The starting design was a 118-residue nanobody, modelled with its three CDR loops and part of its framework lying against strands of the flagellar basal body-associated protein FliL from Sphingomonadaceae. Nothing was measured in a laboratory: all structures and outcomes here were computed.

Target sequence: MIVITAAAALSSLAGGGMAAVGSPAPSGDSASFLNVSDITTPIFSPSGIDGSLSVSVAIQARDASMINDLREKMPELRAALLTTTLEFSRLYASGFQPVDAERLDEQLTAALQRVHPGAERALILKLSADPA

Starting design: EVQLVESGGGLVQPGGSLRLSCAASDYTYSINLMGWYRQAPGKGREFVAAISSEGITHYADSVKGRFTISRDNSKNTVYLQMNSLRAEDTAVYYCAAETDTPYSPAYWGQGTQVTVSS

Co-folded model of the target and the binder:
């Protein structure tokens, strides 16, 4: 890991190796994310399955102290995300139209909060609807 | 591993604007999400905005309509355009990055001060 920032650090050595910019961040958990395995659901139509909806999500914890508890509840959190994504896919998704990411995000966030209040926000990383 | 360098902070009057920049160097991991948190004196670190590698944006309610996050797709650089600044926006603003690792640690910059003062 490069501890010294690119701004001045490696190019200067004149300061004895460390630029004020880019001091290493504190160890990793103050913003606290928990990644969820990708979720893929079918998109339904009267004629069957018109495609698939795929979403990748990070859960933002309220604070770092919540991470272990959220990790233990991951099966429940993932189930809530999956159920919500499937309902969204049934009601709002098409393999042929752009996905309403803001609506989905609001619904995913609400679903997480019903499972555990320490799951403050869903952050959608990737979102696609693909025709069959 | 990931190094984050913020710039663009400063002193501005209420109603003014600032644009923050954060450049990431990443030789090992894909960055899934970059964003901004802030910490005002005596308060905890608060989410401000984030943008995914595919351009999906997220905002805290307190900044919606005033702040815009954007990303240069050719480099791991994000920008936060902050308009209609208020005294309560005064804080140290930290860039954060979330990477595609099994444990997904957050990487942080050292922060840039934004002061909104009449």
């Amino acid at each position: 890991m490069i501890v010294i920032t690119a701004a001045a650090a490696l190019s200067s050595l004149a300061g004895g190796g460390m630029a004020a910019v880019g001091s290493p961040a504190p160890s990793g958990d103050s913003a606290s994310f928990l990644n969820v395995s990708d979720i893929t659901t079918p998109i339904f139509s009267p004629s069957g399955i018109d495609g698939s909806l795929s979403v990748s999500v990070a859960i933002q914890a309220r604070d770092a102290s919540m991470i272990n508890d959220l990790r233990e509840k991951m099966p429940e959190l993932r189930a809530a995300l999956l159920t919500t994504t499937l309902e969204f896919s049934r009601l709002y998704a098409s393999g042929f139209q752009p996905v309403d990411a803001e609506r989905l995000d609001e619904q995913l966030t609400a679903a997480l909060q019903r499972v555990h209040p320490g799951a403050e926000r869903a952050l959608i990383l990737k979102l696609s609807a693909d025709p069959a | 591993e990931v190094q984050l360098v913020e710039s663009g902070g400063g002193l501005v009057q209420p109603g003014g604007s600032l644009r923050l920049s954060c450049a990431a160097s990443d030789y090992t991991y894909s960055i899934n999400l970059m964003g901004w948190y802030r910490q005002a004196p005596g308060k905890g670190r608060e989410f401000v905005a984030a943008i995914s590698s595919e351009g999906i944006t997220h905002y805290a309610d307190s900044v919606k309509g005033r702040f815009t996050i954007s990303r240069d797709n050719s480099k791991n650089t994000v920008y936060l355009q902050m308009n209609s600044l208020r005294a309560e926006d005064t804080a140290v603003y930290y860039c954060a990055a979330e990477t595609d690792t099994p444990y997904s640690p957050a990487y942080w910059g050292q922060g840039t001060q934004v002061t909104v003062s009449s």

With each chain numbered sequentially, not by an antibody scheme, the binder's CDR2 lay along the target strand from Leu123 to Leu127. CDR1 rested on target Phe33, Leu123 and Leu125, while CDR3 met Phe33 and Asn35. The framework added contacts with target Ser30, Ala31, Arg121 and Leu123.

Introducing Ser52Asp + Ile56Leu brought a steep decline in predicted binding. In the starting CDR2, Ser52 had donated or accepted a hydrogen bond at the backbone of target Leu125, and Ile56 had lain against Ile124, Lys126 and Leu127. The variant could not be placed reliably on the target. A charge beside the strand or a reshaped hydrophobic side chain might each have been disruptive, but this pair did not separate them.

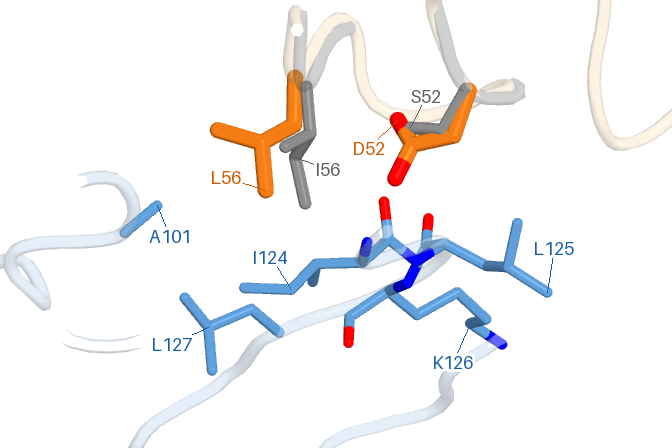
Ser52Asp + Ile56Leu laid onto the earlier pose near target Ile124 to Leu127, with old side chains gray, new ones orange and target residues blue. Only one of the repeated predictions is pictured each time, with dashes for its possible hydrogen bonds; some don't hold up in repeat predictions, and the text doesn't count them.

The Pro105Ala variant was predicted to bind far more loosely than the starting design. Pro105, in CDR3, had made no consistent contact with the target, yet without it no dependable binding arrangement emerged. Contacts did not explain the loss, although proline restricts the backbone and may have held the loop in shape.

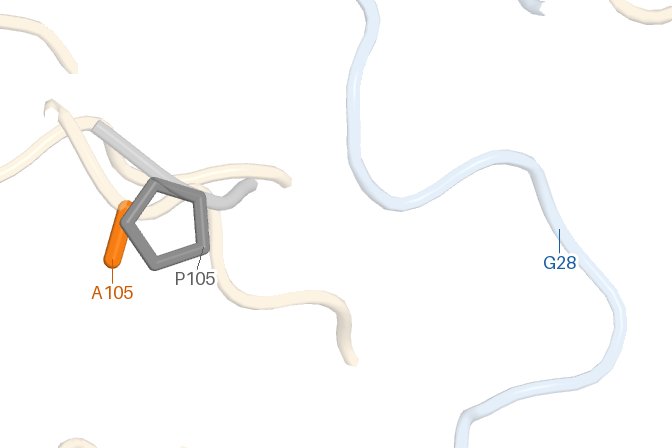
Pro105Ala, shown with target Gly28.

Much weaker binding was computed for Asn32Lys + Ala106Trp, so the starting design was kept. Asn32 in CDR1 had touched target Leu125, and Ala106 in CDR3 had touched target Phe33. The variant found no convincing position. A charge near leucine or a bulky indole in place of a methyl group could have been responsible.

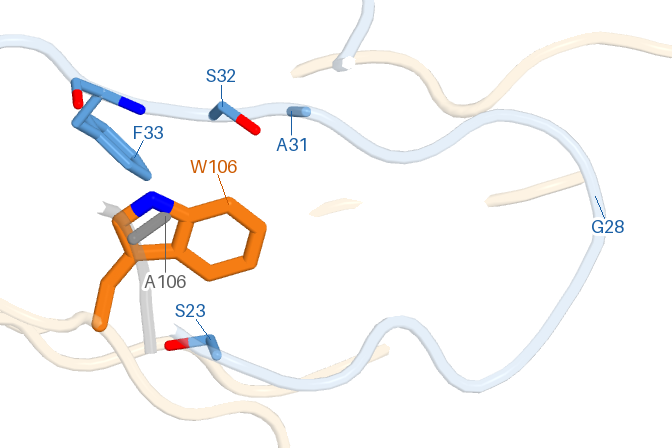
Ala106Trp near target Ala31, Ser32 and Phe33.

Once Thr101Arg was made, the binder was predicted to hold the target more tightly, and this became the best design so far. Both threonine and arginine at this CDR3 position only grazed target Asn35. The binder shifted on the target, but no new contact of the arginine accounted for the gain.

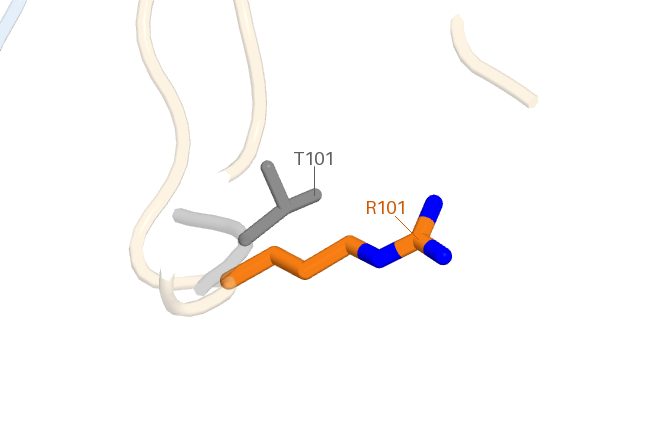
Thr101Arg, with no target residue near enough to be drawn.

With Leu33Arg + Ile56Val included, the binder was expected to fall far short of the best design so far. Leu33 in CDR1 had nestled against target Phe33, Leu123 and Leu125, and binder Ile56 against target Ile124 and Lys126. The variant's placement was uncertain. Arginine plausibly suited that hydrophobic patch poorly, though shortening the isoleucine may also have contributed.

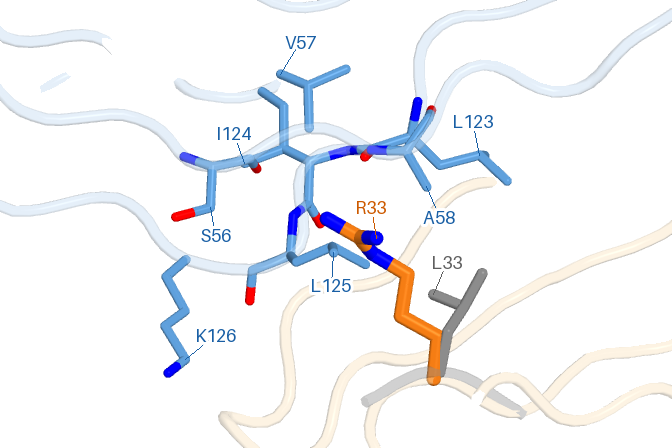
Leu33Arg laid onto the earlier pose, near target Ser56 to Ala58 and Leu123 to Lys126.

For Tyr29Ser + Glu98Val, predicted binding improved greatly, and both substitutions were carried forward with Arg101. Position 29 in CDR1 made no lasting target contact before or after. In CDR3, valine gave up the hydrogen bond from Glu98 to target Asn35 but stayed against target Phe33.

The binder settled differently: its Asn32 and the backbone of its Arg101 now formed hydrogen bonds to target Asn35, Ile56 regained target Leu127, and framework Trp108 left target Ala31. A nonpolar side chain probably made a better neighbour for the phenyl ring than a carboxylate, which is costly to strip of water. Neither substitution was tested alone, however, so the credit belonged to the pair.

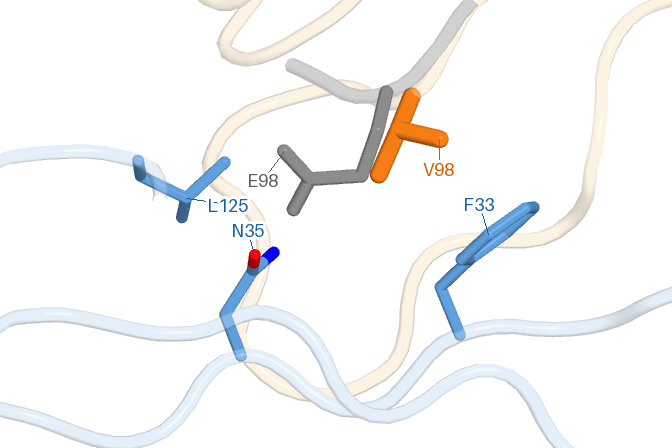
Glu98Val with target Phe33, Asn35 and Leu125.

Introducing Pro105Glu lowered predicted binding. Where the proline had no regular partner, glutamate merely brushed target Ser30, Ala31, Ser32 and Ala64, and the hydrogen bond from binder Asn32 to target Asn35 disappeared. As with alanine, removing the proline ring may have loosened CDR3.

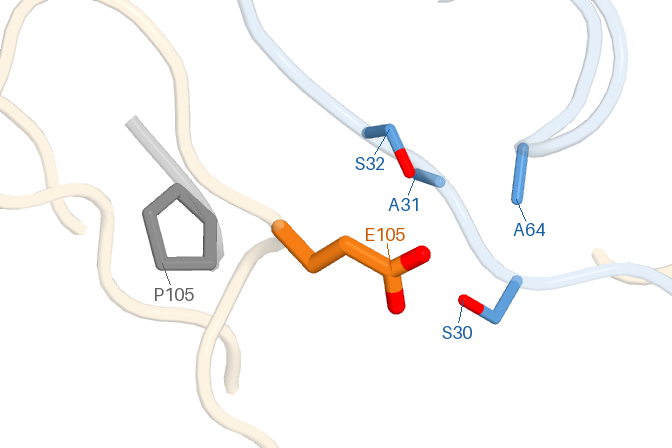
Pro105Glu beside target Ser30, Ala31, Ser32 and Ala64.

The Ser52Met + Pro102Trp variant was modelled as a looser binder than the best design so far. Methionine lay against target Ile124 and Leu125 but lacked the serine's hydrogen bond to the strand. In CDR3, tryptophan kept the proline's main-chain hydrogen bond with target Asn35 and added contacts with Leu34 and Arg71. As the binder moved, its Tyr103 reached target Ser32 and Ile67, but its Leu33 and Phe47 left target Leu123, and Ile56 left Leu127. The gains around CDR3 apparently did not repay the losses along the strand.

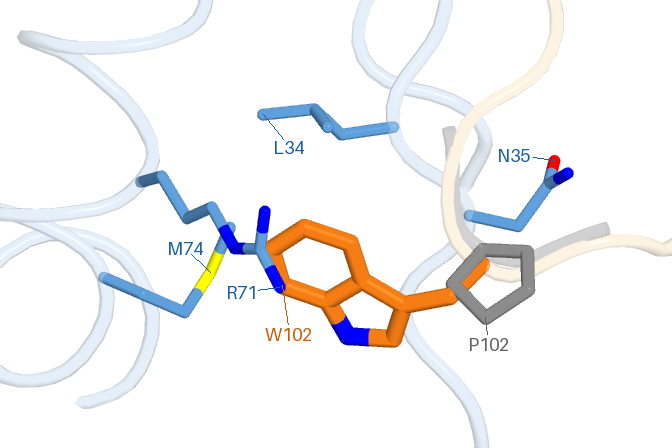
Pro102Trp with target Leu34, Asn35, Arg71 and Met74, the old binder laid onto the new pose.

Essentially unaltered binding was computed for Tyr103Phe, and tyrosine was retained. Either ring at this CDR3 position leaned on target Leu34 and Arg71, although framework Arg45 lost touch with target Pro26 in the variant. The hydroxyl group seemed to contribute little in this design.

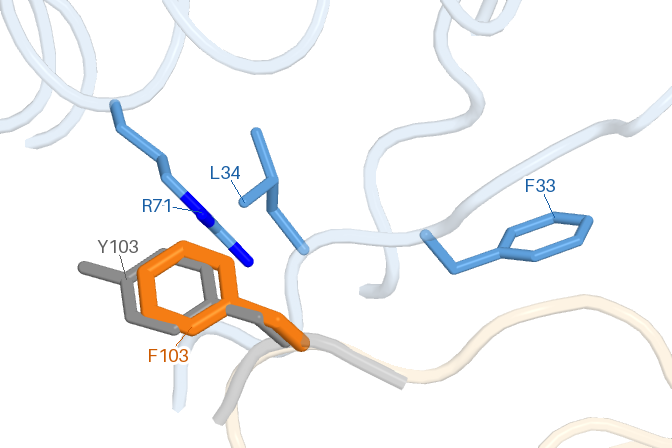
Tyr103Phe with target Phe33, Leu34 and Arg71.

Once Asn32Leu was in place, the binder was predicted to bind much more loosely. Leucine preserved the contact with target Leu125 but could not form the amide's hydrogen bond to target Asn35. The binder shifted, its Trp108 regaining target Ala31 and its Arg45 losing target Pro26. A small, neutral polar group may have fitted this border of the hydrophobic patch better.

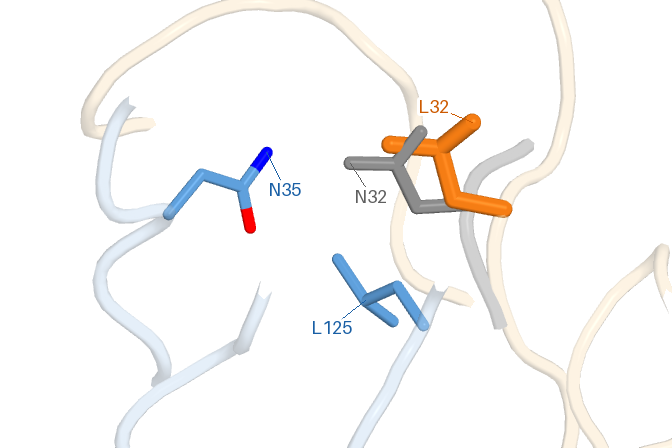
Asn32Leu with target Asn35 and Leu125.

With Ile56Leu as the only change, the binder was expected to underperform the best design so far by a wide margin. Isoleucine had contacted target Ile124, Lys126 and Leu127, whereas the leucine variant yielded no trustworthy complex. Because the two residues are isomers, the result suggested that shape mattered here beyond hydrophobicity. It also meant that the earlier loss with Ser52Asp + Ile56Leu could not be assigned to aspartate.

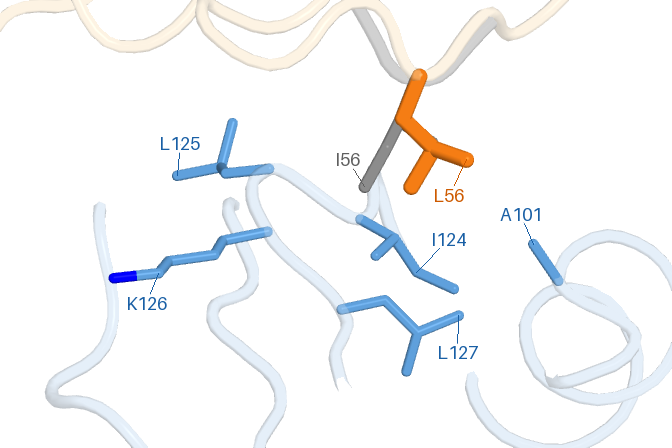
Ile56Leu with target Ala101 and Ile124 to Leu127.

For His58Arg, predicted binding improved, and the substitution joined the best design so far. This CDR2 histidine had touched target Asp105, Leu123 and Ile124, with a hydrogen bond to the Ile124 backbone. Arginine stayed against Asp105 and Leu123, formed a salt bridge with Asp105 and bonded to the backbone of target Ala122 instead. Its length and positive charge probably let it engage the acidic helix residue and the strand together.

Elsewhere, binder Ala106 gained contact and a main-chain hydrogen bond with target Ala31, while Arg45 left target Pro26. Binder Asn32 lost its hydrogen bond to target Asn35, so that bond was evidently not indispensable.

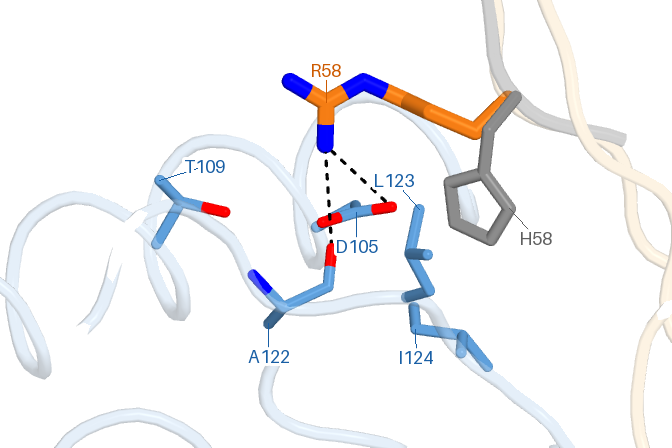
His58Arg with target Asp105, Thr109 and Ala122 to Ile124.

Introducing Ser52Met alone caused a large drop in predicted binding. Serine had still been bonded to the backbone of target Leu125, and with methionine the binder had no well-defined position. Every variant that replaced this serine had fared worse, consistent with a need for a small hydroxyl-bearing side chain against the strand.

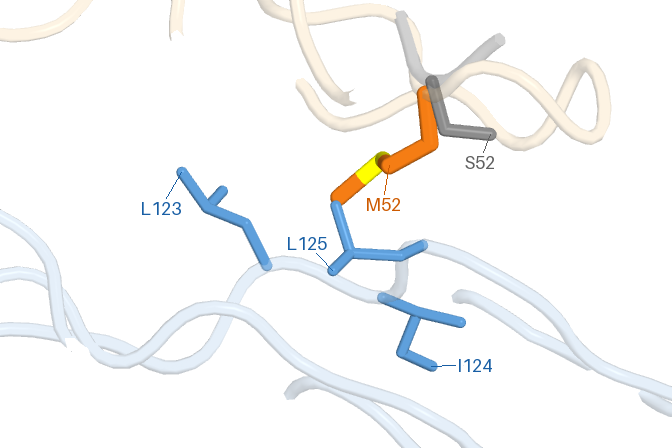
Ser52Met laid onto the earlier pose beside target Leu123, Ile124 and Leu125.

The Ala106Val variant was predicted to be far looser than the best design so far. Valine touched target Phe33 as well as Ala31, and binder Leu33 and Arg45 gained contacts with target Phe33 and Pro26, respectively. However, the main-chain hydrogen bond with Ala31 was lost. The branched side chain may have kept the two backbones from pairing, at a cost the added contacts did not cover.

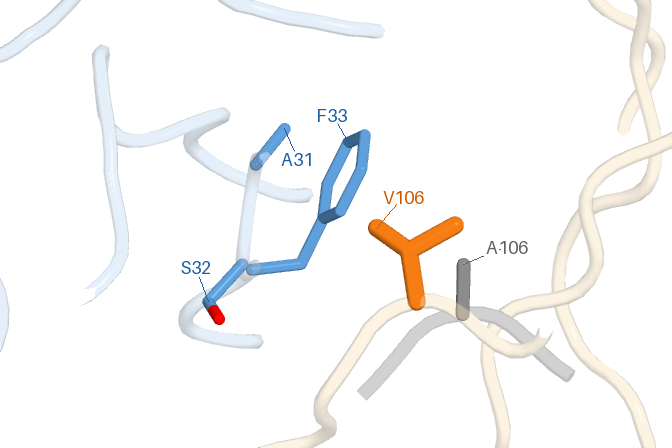
Ala106Val with target Ala31, Ser32 and Phe33.

Much weaker binding was computed for Arg58Trp. Arginine had supplied the salt bridge to target Asp105 and the hydrogen bond to target Ala122, and the variant could not be positioned with any certainty. A rigid, uncharged indole presumably could neither replace those interactions nor fit where the smaller histidine had.

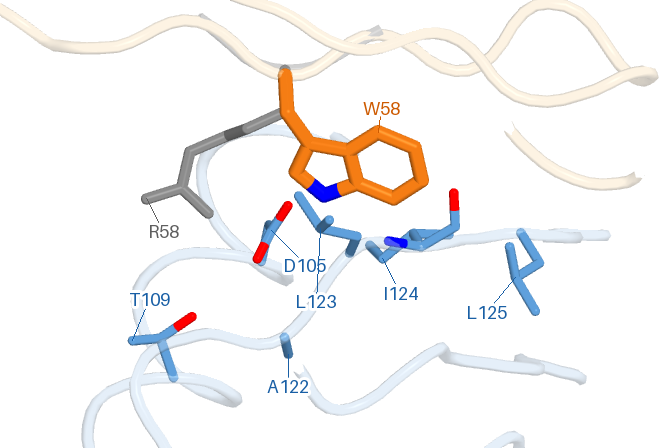
Arg58Trp laid onto the earlier pose near target Asp105, Thr109 and Ala122 to Leu125.

Once Ala50Leu + Thr99Lys was made, modelled binding weakened. In CDR2, leucine extended the alanine's contact with target Leu123 to include Phe33, which binder Leu33 also reached. In CDR3, the backbone of Thr99 had bonded to target Asn35, but lysine found no stable partner. The binder moved, so that its Phe47 left target Leu123, and its Arg58 lost the bond to target Ala122 and approached the like-charged Arg121. The lost bonds and the repulsion may explain the decline, but either substitution could have caused them.

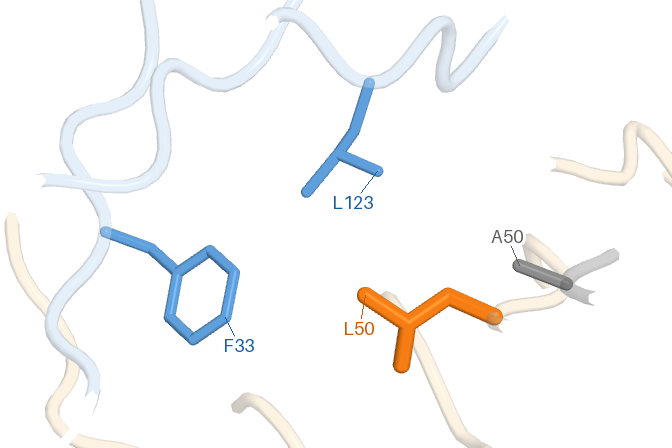
Ala50Leu with target Phe33 and Leu123.

With Pro105Met included, the binder was expected to trail the best design so far. The proline had skimmed target Ala31, Ser32 and Phe33. Methionine instead rested on target Ser30, and neighbouring binder Ala106 no longer nestled against Ala31. This again suggested that the proline mattered through loop shape more than direct contact.

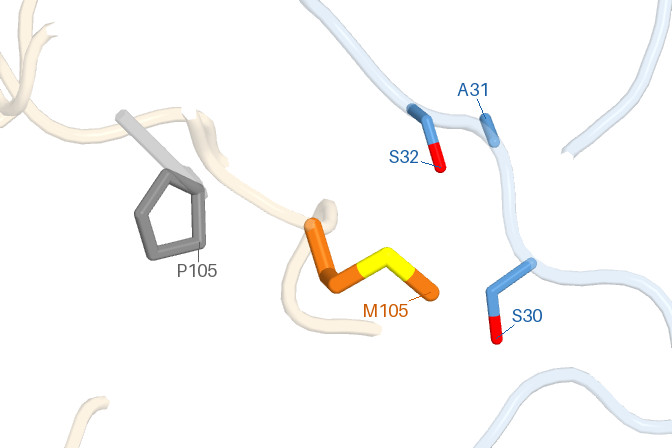
Pro105Met with target Ser30, Ala31 and Ser32.

The best design overall carried Tyr29Ser + His58Arg + Glu98Val + Thr101Arg. It was predicted to bind far better than the starting design, and its interface was modelled with confidence.

Final design: EVQLVESGGGLVQPGGSLRLSCAASDYTSSINLMGWYRQAPGKGREFVAAISSEGITRYADSVKGRFTISRDNSKNTVYLQMNSLRAEDTAVYYCAAVTDRPYSPAYWGQGTQVTVSS

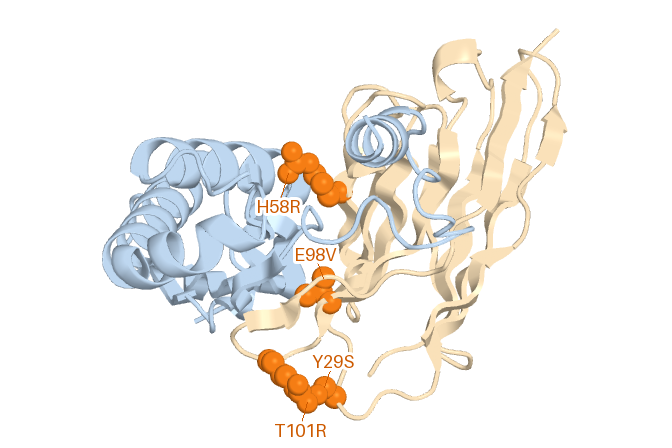
The whole final complex, with the target pale blue, the binder pale orange and side chains that differ from the start as orange spheres.

The predictions favored a binder that covered the target's hydrophobic Phe33, Leu123 and Leu125 and made hydrogen bonds to the nearby backbone. In CDR2, this meant a small serine at 52, isoleucine in particular at 56, and arginine at 58 to pair with target Asp105. Binder Leu33, Phe47, Ala50 and Val98 provided the nonpolar cover, although valine was tested only together with Ser29, and asparagine was preferred at the patch's edge at position 32. CDR3 bonded through its main chain to target Ala31, Phe33 and Asn35. It did best with arginine at 101, for reasons the contacts left open, either tyrosine or phenylalanine at 103, proline at 105 and alanine at 106.

The predictions argued against bulk at binder positions 52 and 106, leucine at 32 or 56, tryptophan at 58 and replacing Pro105. Less certainly, since the evidence came from paired substitutions, they disfavored charge on the hydrophobic patch. Added side-chain contact did not improve predicted binding in the variants that gave up a hydrogen bond to the target's backbone without forming another.